Client: My target is a MerR family transcriptional regulator from Bifidobacterium: MESDKETYTIREVAARFHMQPSTLRYYEDQGLLTNVGRTMSGQRVYEDCHINRLRAICCFKNAGMTIDDLKKFFTYEQDEPAHIDEIMELLESRRETLDEQRRALNEAAMHVQRKLHYYGGIKQALDAGEPLPDWNDFKTRVYSIDC

My starting design is a 76-residue minibinder: GSGDEEVESAEIAAAIVAYFAGGDPRGEQLFHRALAIANSDDDNEEADRMARVFVQAHGLMSPPLKERFLEALLSQ

Co-folded model of the target and the binder:
């Protein structure tokens, strides 16, 4: 009856999250994963609560949170009313960094679009035996960047 | 005893810090060996110990070194 809970080995969790076993051990030792069970032979036993925590870790890590930020966030989460200002500050700081990264990515995408239109024009001119276009006509163009 | 393992672990952690701080080739080899041990698909005492060594090394690093170390440790 206790075995009715779905459980997972370190190998299974590592495969599921596309992580190395060393990463899972490191997260546990850093306190990001807690209450990980062990078999009689010392093998780790993960449960759904650990799967849920790992999803949260991956989400915040993809948003650029450091290990120290994750530790702070999960500590604050244990008593959200007492730490609401700290939670908001941490999340707002992360949002600002993401906004900067998004702007930089959009600028890079714009440059690629300008080059594609420029070299596309060169290809058309070569095919038609016409004068080649001038980069100066393309370098300040603005294209729609969706996302 | 366990004191011998703690001394060895501290020495490995220090060597890892030295590698990330200054590129010491012996520290580089130790880091990659420790990582291979910590990546065991099955749990064993040495894999657990090497993972704890990484926490120890992290604690000894300045913030720029921490970033380089974690990028190396947590990447495939």
């Amino acid at each position: 009856m206790e075995s009715d809970k779905e459980t997972y080995t370190i190998r299974e969790v590592a495969a599921r999250f596309h992580m190395q076993p060393s990463t899972l051990r490191y997260y546990e030792d850093q306190g990001l994963l807690t209450n990980v069970g062990r078999t009689m032979s010392g093998q780790r036993v993960y449960e759904d609560c650990h799967i849920n925590r790992l999803r949260a870790i991956c989400c915040f890590k993809n948003a650029g949170m450091t290990i120290d930020d994750l530790k702070k966030f999960f500590t604050y989460e244990q008593d959200e009313p007492a730490h609401i200002d700290e939670i908001m500050e941490l999340l707002e700081s992360r949002r600002e960094t993401l906004d900067e990264q998004r702007r930089a990515l959009n600028e890079a995408a714009m440059h690629v679009q300008r080059k594609l239109h420029y070299y596309g024009g060169i290809k058309q001119a070569l095919d038609a035996g016409e004068p080649l276009p001038d980069w100066n006509d393309f370098k300040t163009r603005v294209y729609s960047i969706d996302c | 005893g366990s004191g011998d393992e703690e001394v060895e672990s501290a020495e490995i952690a220090a060597a890892i810090v030295a590698y990330f701080a200054g590129g010491d080739p012996r520290g580089e080899q130790l880091f990659h060996r420790a990582l291979a041990i910590a990546n065991s698909d099955d749990d064993n005492e040495e894999a657990d110990r090497m993972a704890r060594v990484f926490v120890q090394a992290h604690g000894l690093m300045s913030p720029p070194l921490k970033e380089r170390f974690l990028e190396a440790l947590l990447s495939q």

How does it sit on the target?

Consultant: All structures and binding outcomes here are computed predictions, not measurements. The binder's Asp42, Asp43 and Asp48 form salt bridges across a basic target patch of Arg11, Arg25, Arg38 and Arg44. Binder helix 2 meets target Ser22, while helices 3 and 4 cover target Tyr26.

Client: How does L74E affect recognition of the target?

Consultant: Predicted recognition improves. In helix 4, the binder's Leu74 rests against target Thr23 and Tyr27. Glutamate instead hydrogen-bonds to Tyr27 and forms a salt bridge with target Lys61, suggesting that this spot suits an acid. Binder His58 also gains hydrogen bonds to target Tyr26 and Asp68, and binder Phe69 settles against Tyr26. This becomes the working design.

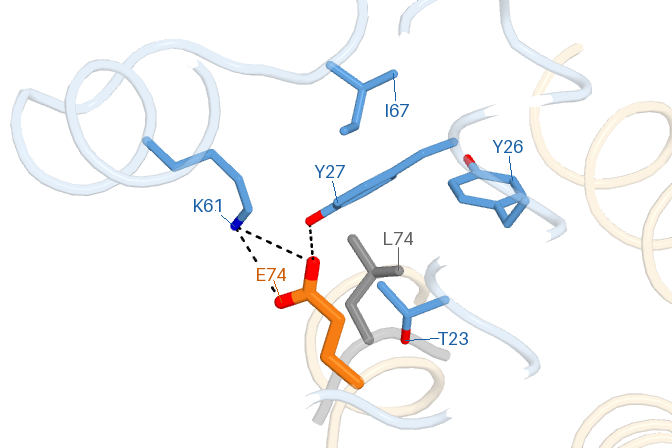
L74E, with the old side chain gray, the new one orange, and target Thr23, Tyr26, Tyr27, Lys61 and Ile67 blue. Dashes in these pictures mark polar contacts in a single prediction; only those that persist from model to model count as bonds in the text.

Client: How does the D24S variant compare with the working design in affinity?

Consultant: Its predicted affinity matches closely. Neither residue at this binder loop position keeps contact with the target, and Asp24 stays.

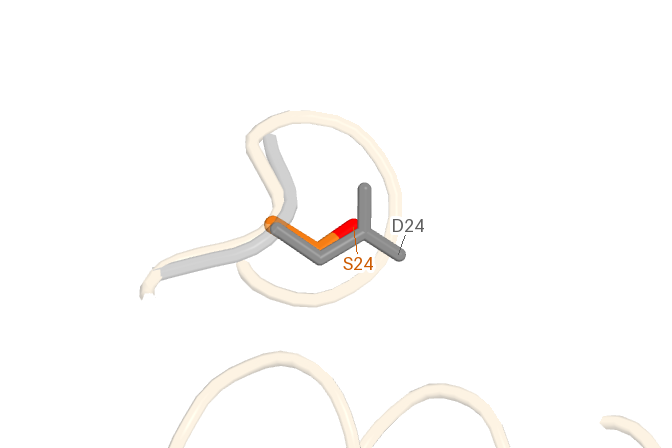
D24S, with no target residue near enough to draw.

Client: What happens to binding with G59N?

Consultant: Binding is predicted to improve, so the replacement is kept. Neither glycine nor asparagine at this helix 3 position steadily touches the target. Elsewhere, binder Leu73 gains contact with target Thr23, and binder Asp42 loses its salt bridge to target Arg11. These contacts do not readily explain the gain.

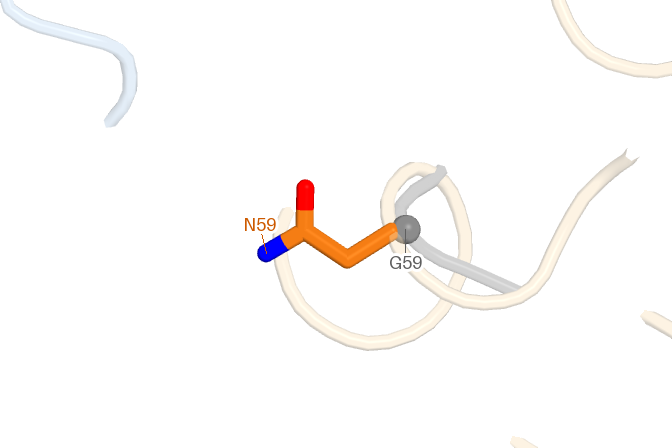
G59N, with no target residue within drawing range.

Client: Does the binder bind better with L70D?

Consultant: Yes, it is predicted to. The binder's Leu70, in helix 4, lies against target Tyr26 and Ile67. Aspartate keeps the Ile67 contact and hydrogen-bonds to Tyr26, whose hydroxyl plausibly favors a polar partner. Binder Leu73 trades packing against target Thr23 for a backbone hydrogen bond, and binder Glu74 now also leans on target Tyr27. The working design becomes G59N/L70D/L74E.

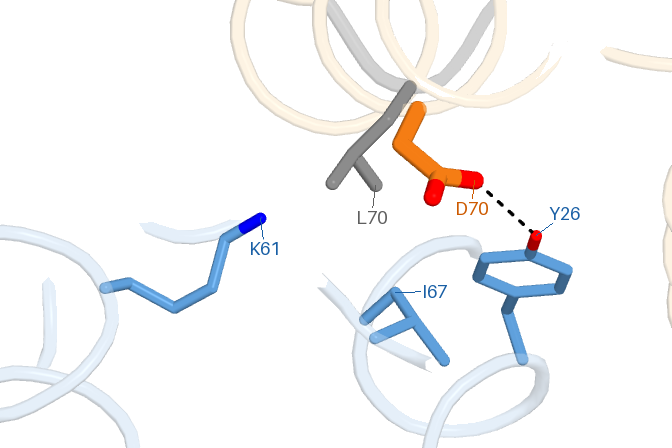
L70D beside target Tyr26, Lys61 and Ile67.

Client: How should D48A rank against the working design?

Consultant: Below it in predicted binding. The binder's Asp48, in helix 3, pairs with target Arg25, Arg38 and Arg44. Alanine merely grazes target Asp29, and binder Arg52 loses its backbone hydrogen bond to that residue. The arginine cluster probably needs the countercharge, so Asp48 stays.

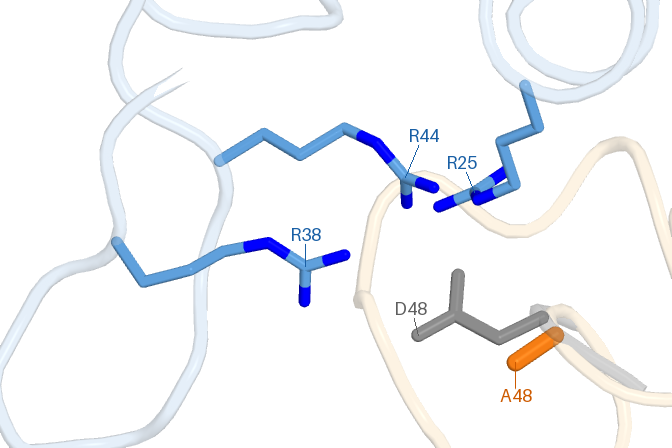
D48A with target Arg25, Arg38 and Arg44.

Client: Would S40D strengthen the grip?

Consultant: No, modelled binding stays roughly where it is. This binder loop residue hydrogen-bonds to target Arg25 through its backbone, which either amino acid can do. The added charge finds no salt bridge, and Ser40 remains.

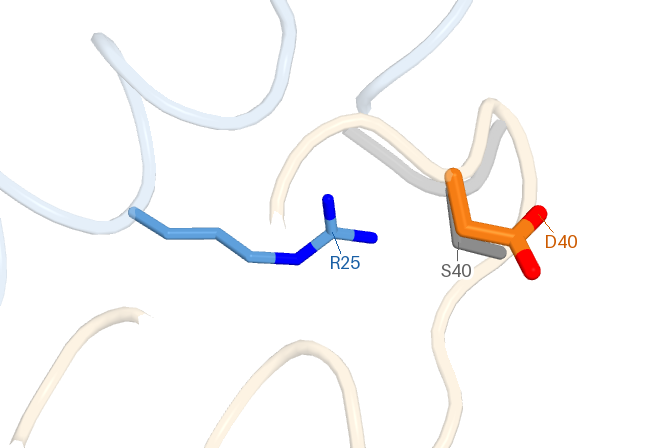
S40D next to target Arg25.

Client: What does L35H do to recognition?

Consultant: Predicted recognition looks essentially the same. The binder's Leu35, in helix 2, only brushes target Ser22, whereas histidine hydrogen-bonds to target Gln20 and Ser22. Binder Ser75 gains a backbone hydrogen bond to Gln20, but binder Leu73 and Gln76 lose theirs to target Thr23 and Gln20. The changes may cancel, and Leu35 stays.

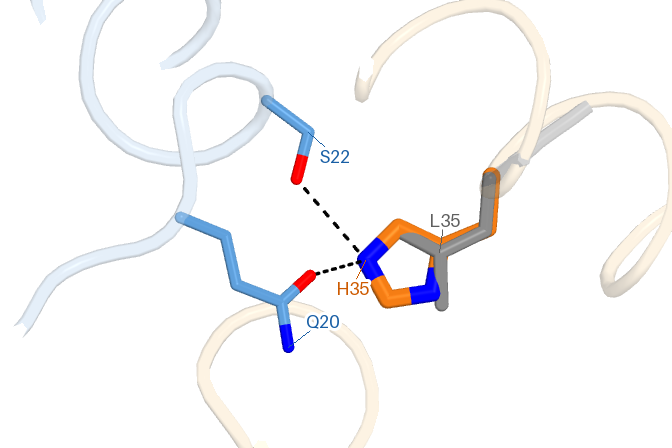
L35H with target Gln20 and Ser22.

Client: How does Q76L compare in affinity?

Consultant: It closely matches the working design in the predictions. The binder's terminal residue bonds to target Gln20 through its backbone either way, so the side chain seems to matter little. Gln76 is retained.

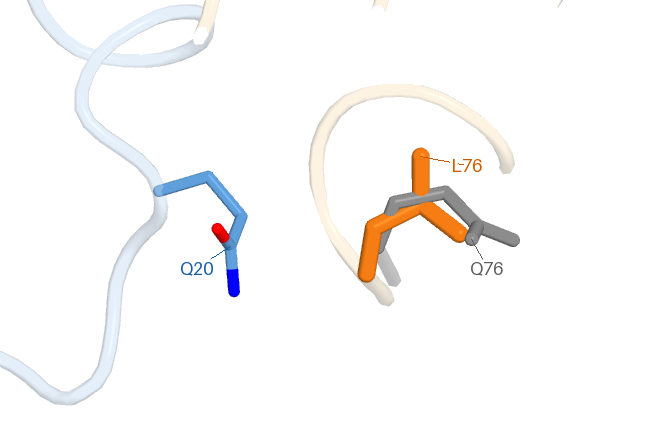
Q76L beside target Gln20.

Client: What happens when the binder carries H58Y?

Consultant: Predicted binding probably stays level. In the working design, His58 of helix 3 only skims target Tyr26, Gln30, Ile67 and Asp68. The larger tyrosine nestles against Gln30, Ile67 and Asp68 and hydrogen-bonds to Asp68. The extra contact brings no evident benefit, so His58 remains.

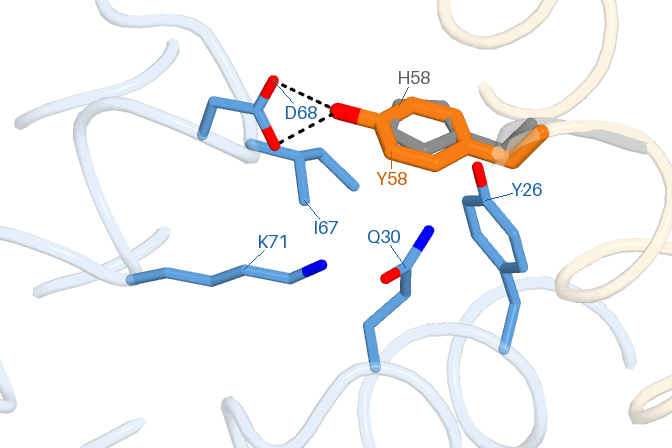
H58Y among target Tyr26, Gln30, Ile67, Asp68 and Lys71.

Client: Is binding better with F54L?

Consultant: No, it is computed to be about the same. Leucine at this helix 3 position covers target Tyr26 as phenylalanine does, so an aromatic ring seems optional. Hydrogen bonds from binder Asn39 to target Ser22 and from the binder's Leu73 backbone to target Thr23 disappear without clear cost. Phe54 stays.

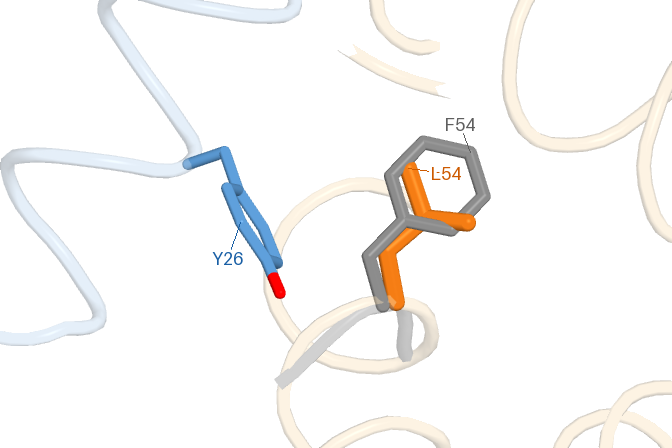
F54L against target Tyr26.

Client: Where does the A51F variant rank?

Consultant: Far below the working design in predicted binding. The binder's Ala51, in helix 3, sits against target Arg25. With phenylalanine, the binder cannot be placed reliably on the target, so its contacts are unknown. The ring probably overfills a space suited to a methyl group, and Ala51 is kept.

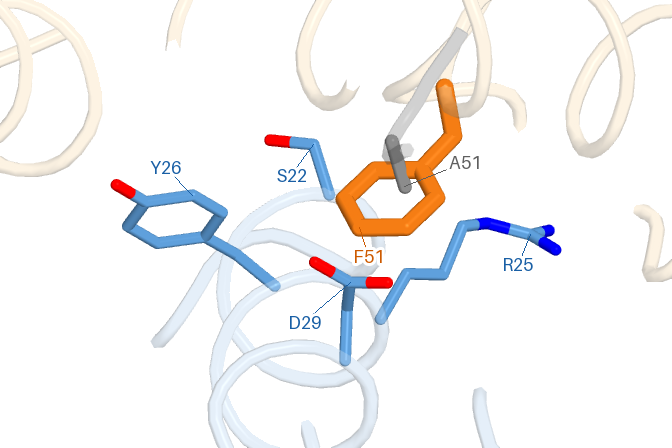
A51F with target Ser22, Arg25, Tyr26 and Asp29.

Client: Would N39D tighten the grip?

Consultant: No, expected binding hardly moves. The binder's Asn39, in helix 2, touches target Gln20 and Ser22 and hydrogen-bonds to Ser22. The similarly shaped aspartate preserves that bonding and the Gln20 contact, which may suffice, although packing against Ser22 and binder Gln76's backbone bond to Gln20 are lost. Asn39 remains.

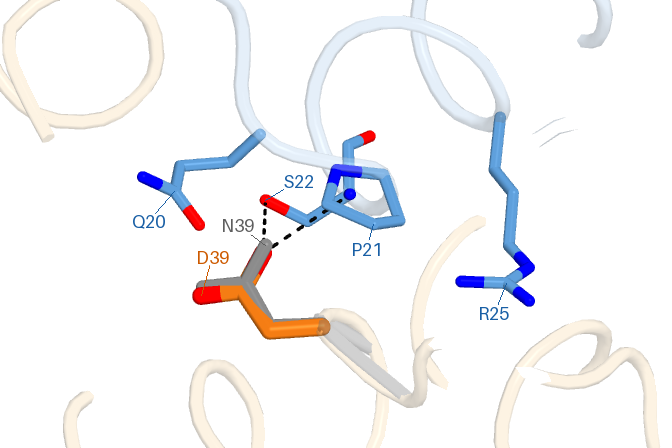
N39D near target Gln20, Pro21, Ser22 and Arg25.

Client: How does A47D affect recognition?

Consultant: Predicted recognition suffers. The binder's Ala47, in helix 3, rests on target Arg25. Aspartate keeps that contact and adds a salt bridge, but binder Asp48 loses its own bridge to Arg25. The neighbouring acids may compete for the arginine or repel each other. Ala47 stays.

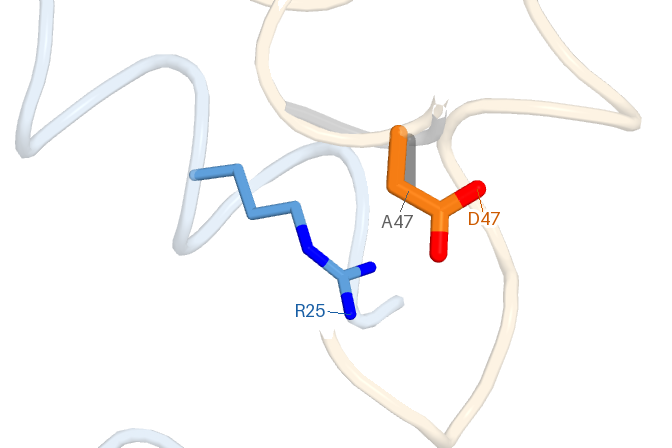
A47D beside target Arg25.

Client: How does the affinity of D41W compare?

Consultant: It is predicted to match the working design closely. The binder's loop residue Asp41 lightly touches target Ile10, Arg11 and Pro21, while tryptophan lies across target Arg11, Ala14 and Pro21. Bulk seems tolerated here but unrewarded, and Asp41 remains.

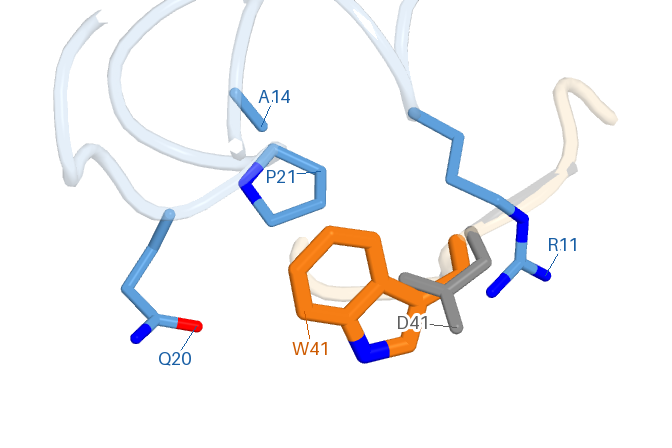
D41W with target Arg11, Ala14, Gln20 and Pro21.

Client: What happens to binding with E74P?

Consultant: Predicted binding probably deteriorates. Proline gives up binder Glu74's hydrogen bond and packing with target Tyr27 and its salt bridge with target Lys61, only grazing target Gln20 and Thr23. Binder His58 gains packing against target Ile67, while binder Asn39 loses it against target Ser22. The lost polar pairing likely explains the decline, and proline may also disturb helix 4. Glu74 is kept.

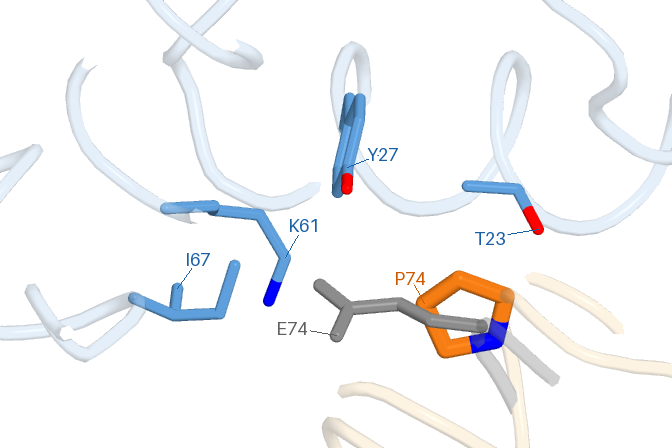
E74P with target Thr23, Tyr27, Lys61 and Ile67.

Client: Does the binder bind better with A47E?

Consultant: No, predicted binding is worse, so Ala47 stays. Glutamate lies against target Arg25 as alanine does, without forming a salt bridge. Binder Asp48 keeps its bridge this time, so competition cannot explain both acidic variants. Extra bulk or negative charge beside Asp48 is a likelier shared cause.

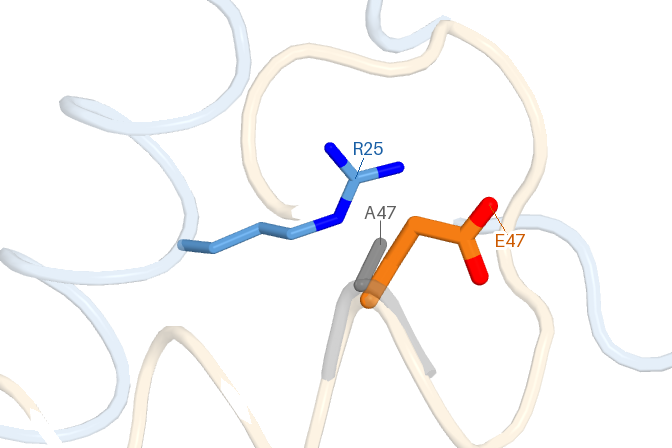
A47E next to target Arg25.

Client: Which design is best overall?

Consultant: G59N/L70D/L74E, which has a confidently modelled interface and far better predicted binding than the start: GSGDEEVESAEIAAAIVAYFAGGDPRGEQLFHRALAIANSDDDNEEADRMARVFVQAHNLMSPPLKERFDEALESQ

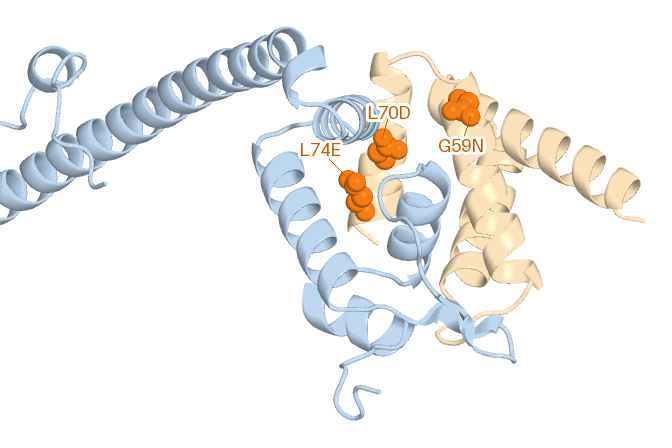
The whole final complex, with the target pale blue, the binder pale orange and the G59N/L70D/L74E side chains as orange spheres.

Client: What does this target want from a binder?

Consultant: The predictions favor well-placed acids: binder Asp48 at target Arg25, Arg38 and Arg44, binder Asp70 at target Tyr26, and binder Glu74 at target Tyr27 and Lys61. The binder's Asp42 and Asp43 also pair with target arginines in the final design, though no variant tests them.

Around these, the favored binder has a small residue at 47 and 51, a hydrophobic one at 54 and a hydrogen-bonding one at 39. Asparagine at 59 is preferred to glycine for unclear reasons, while added contacts at 35, 41 and 58 bring no clear gain. The predictions argue against a bulky ring at binder position 51 above all, and also against acids at 47, proline at 74 and removing the acid at 48.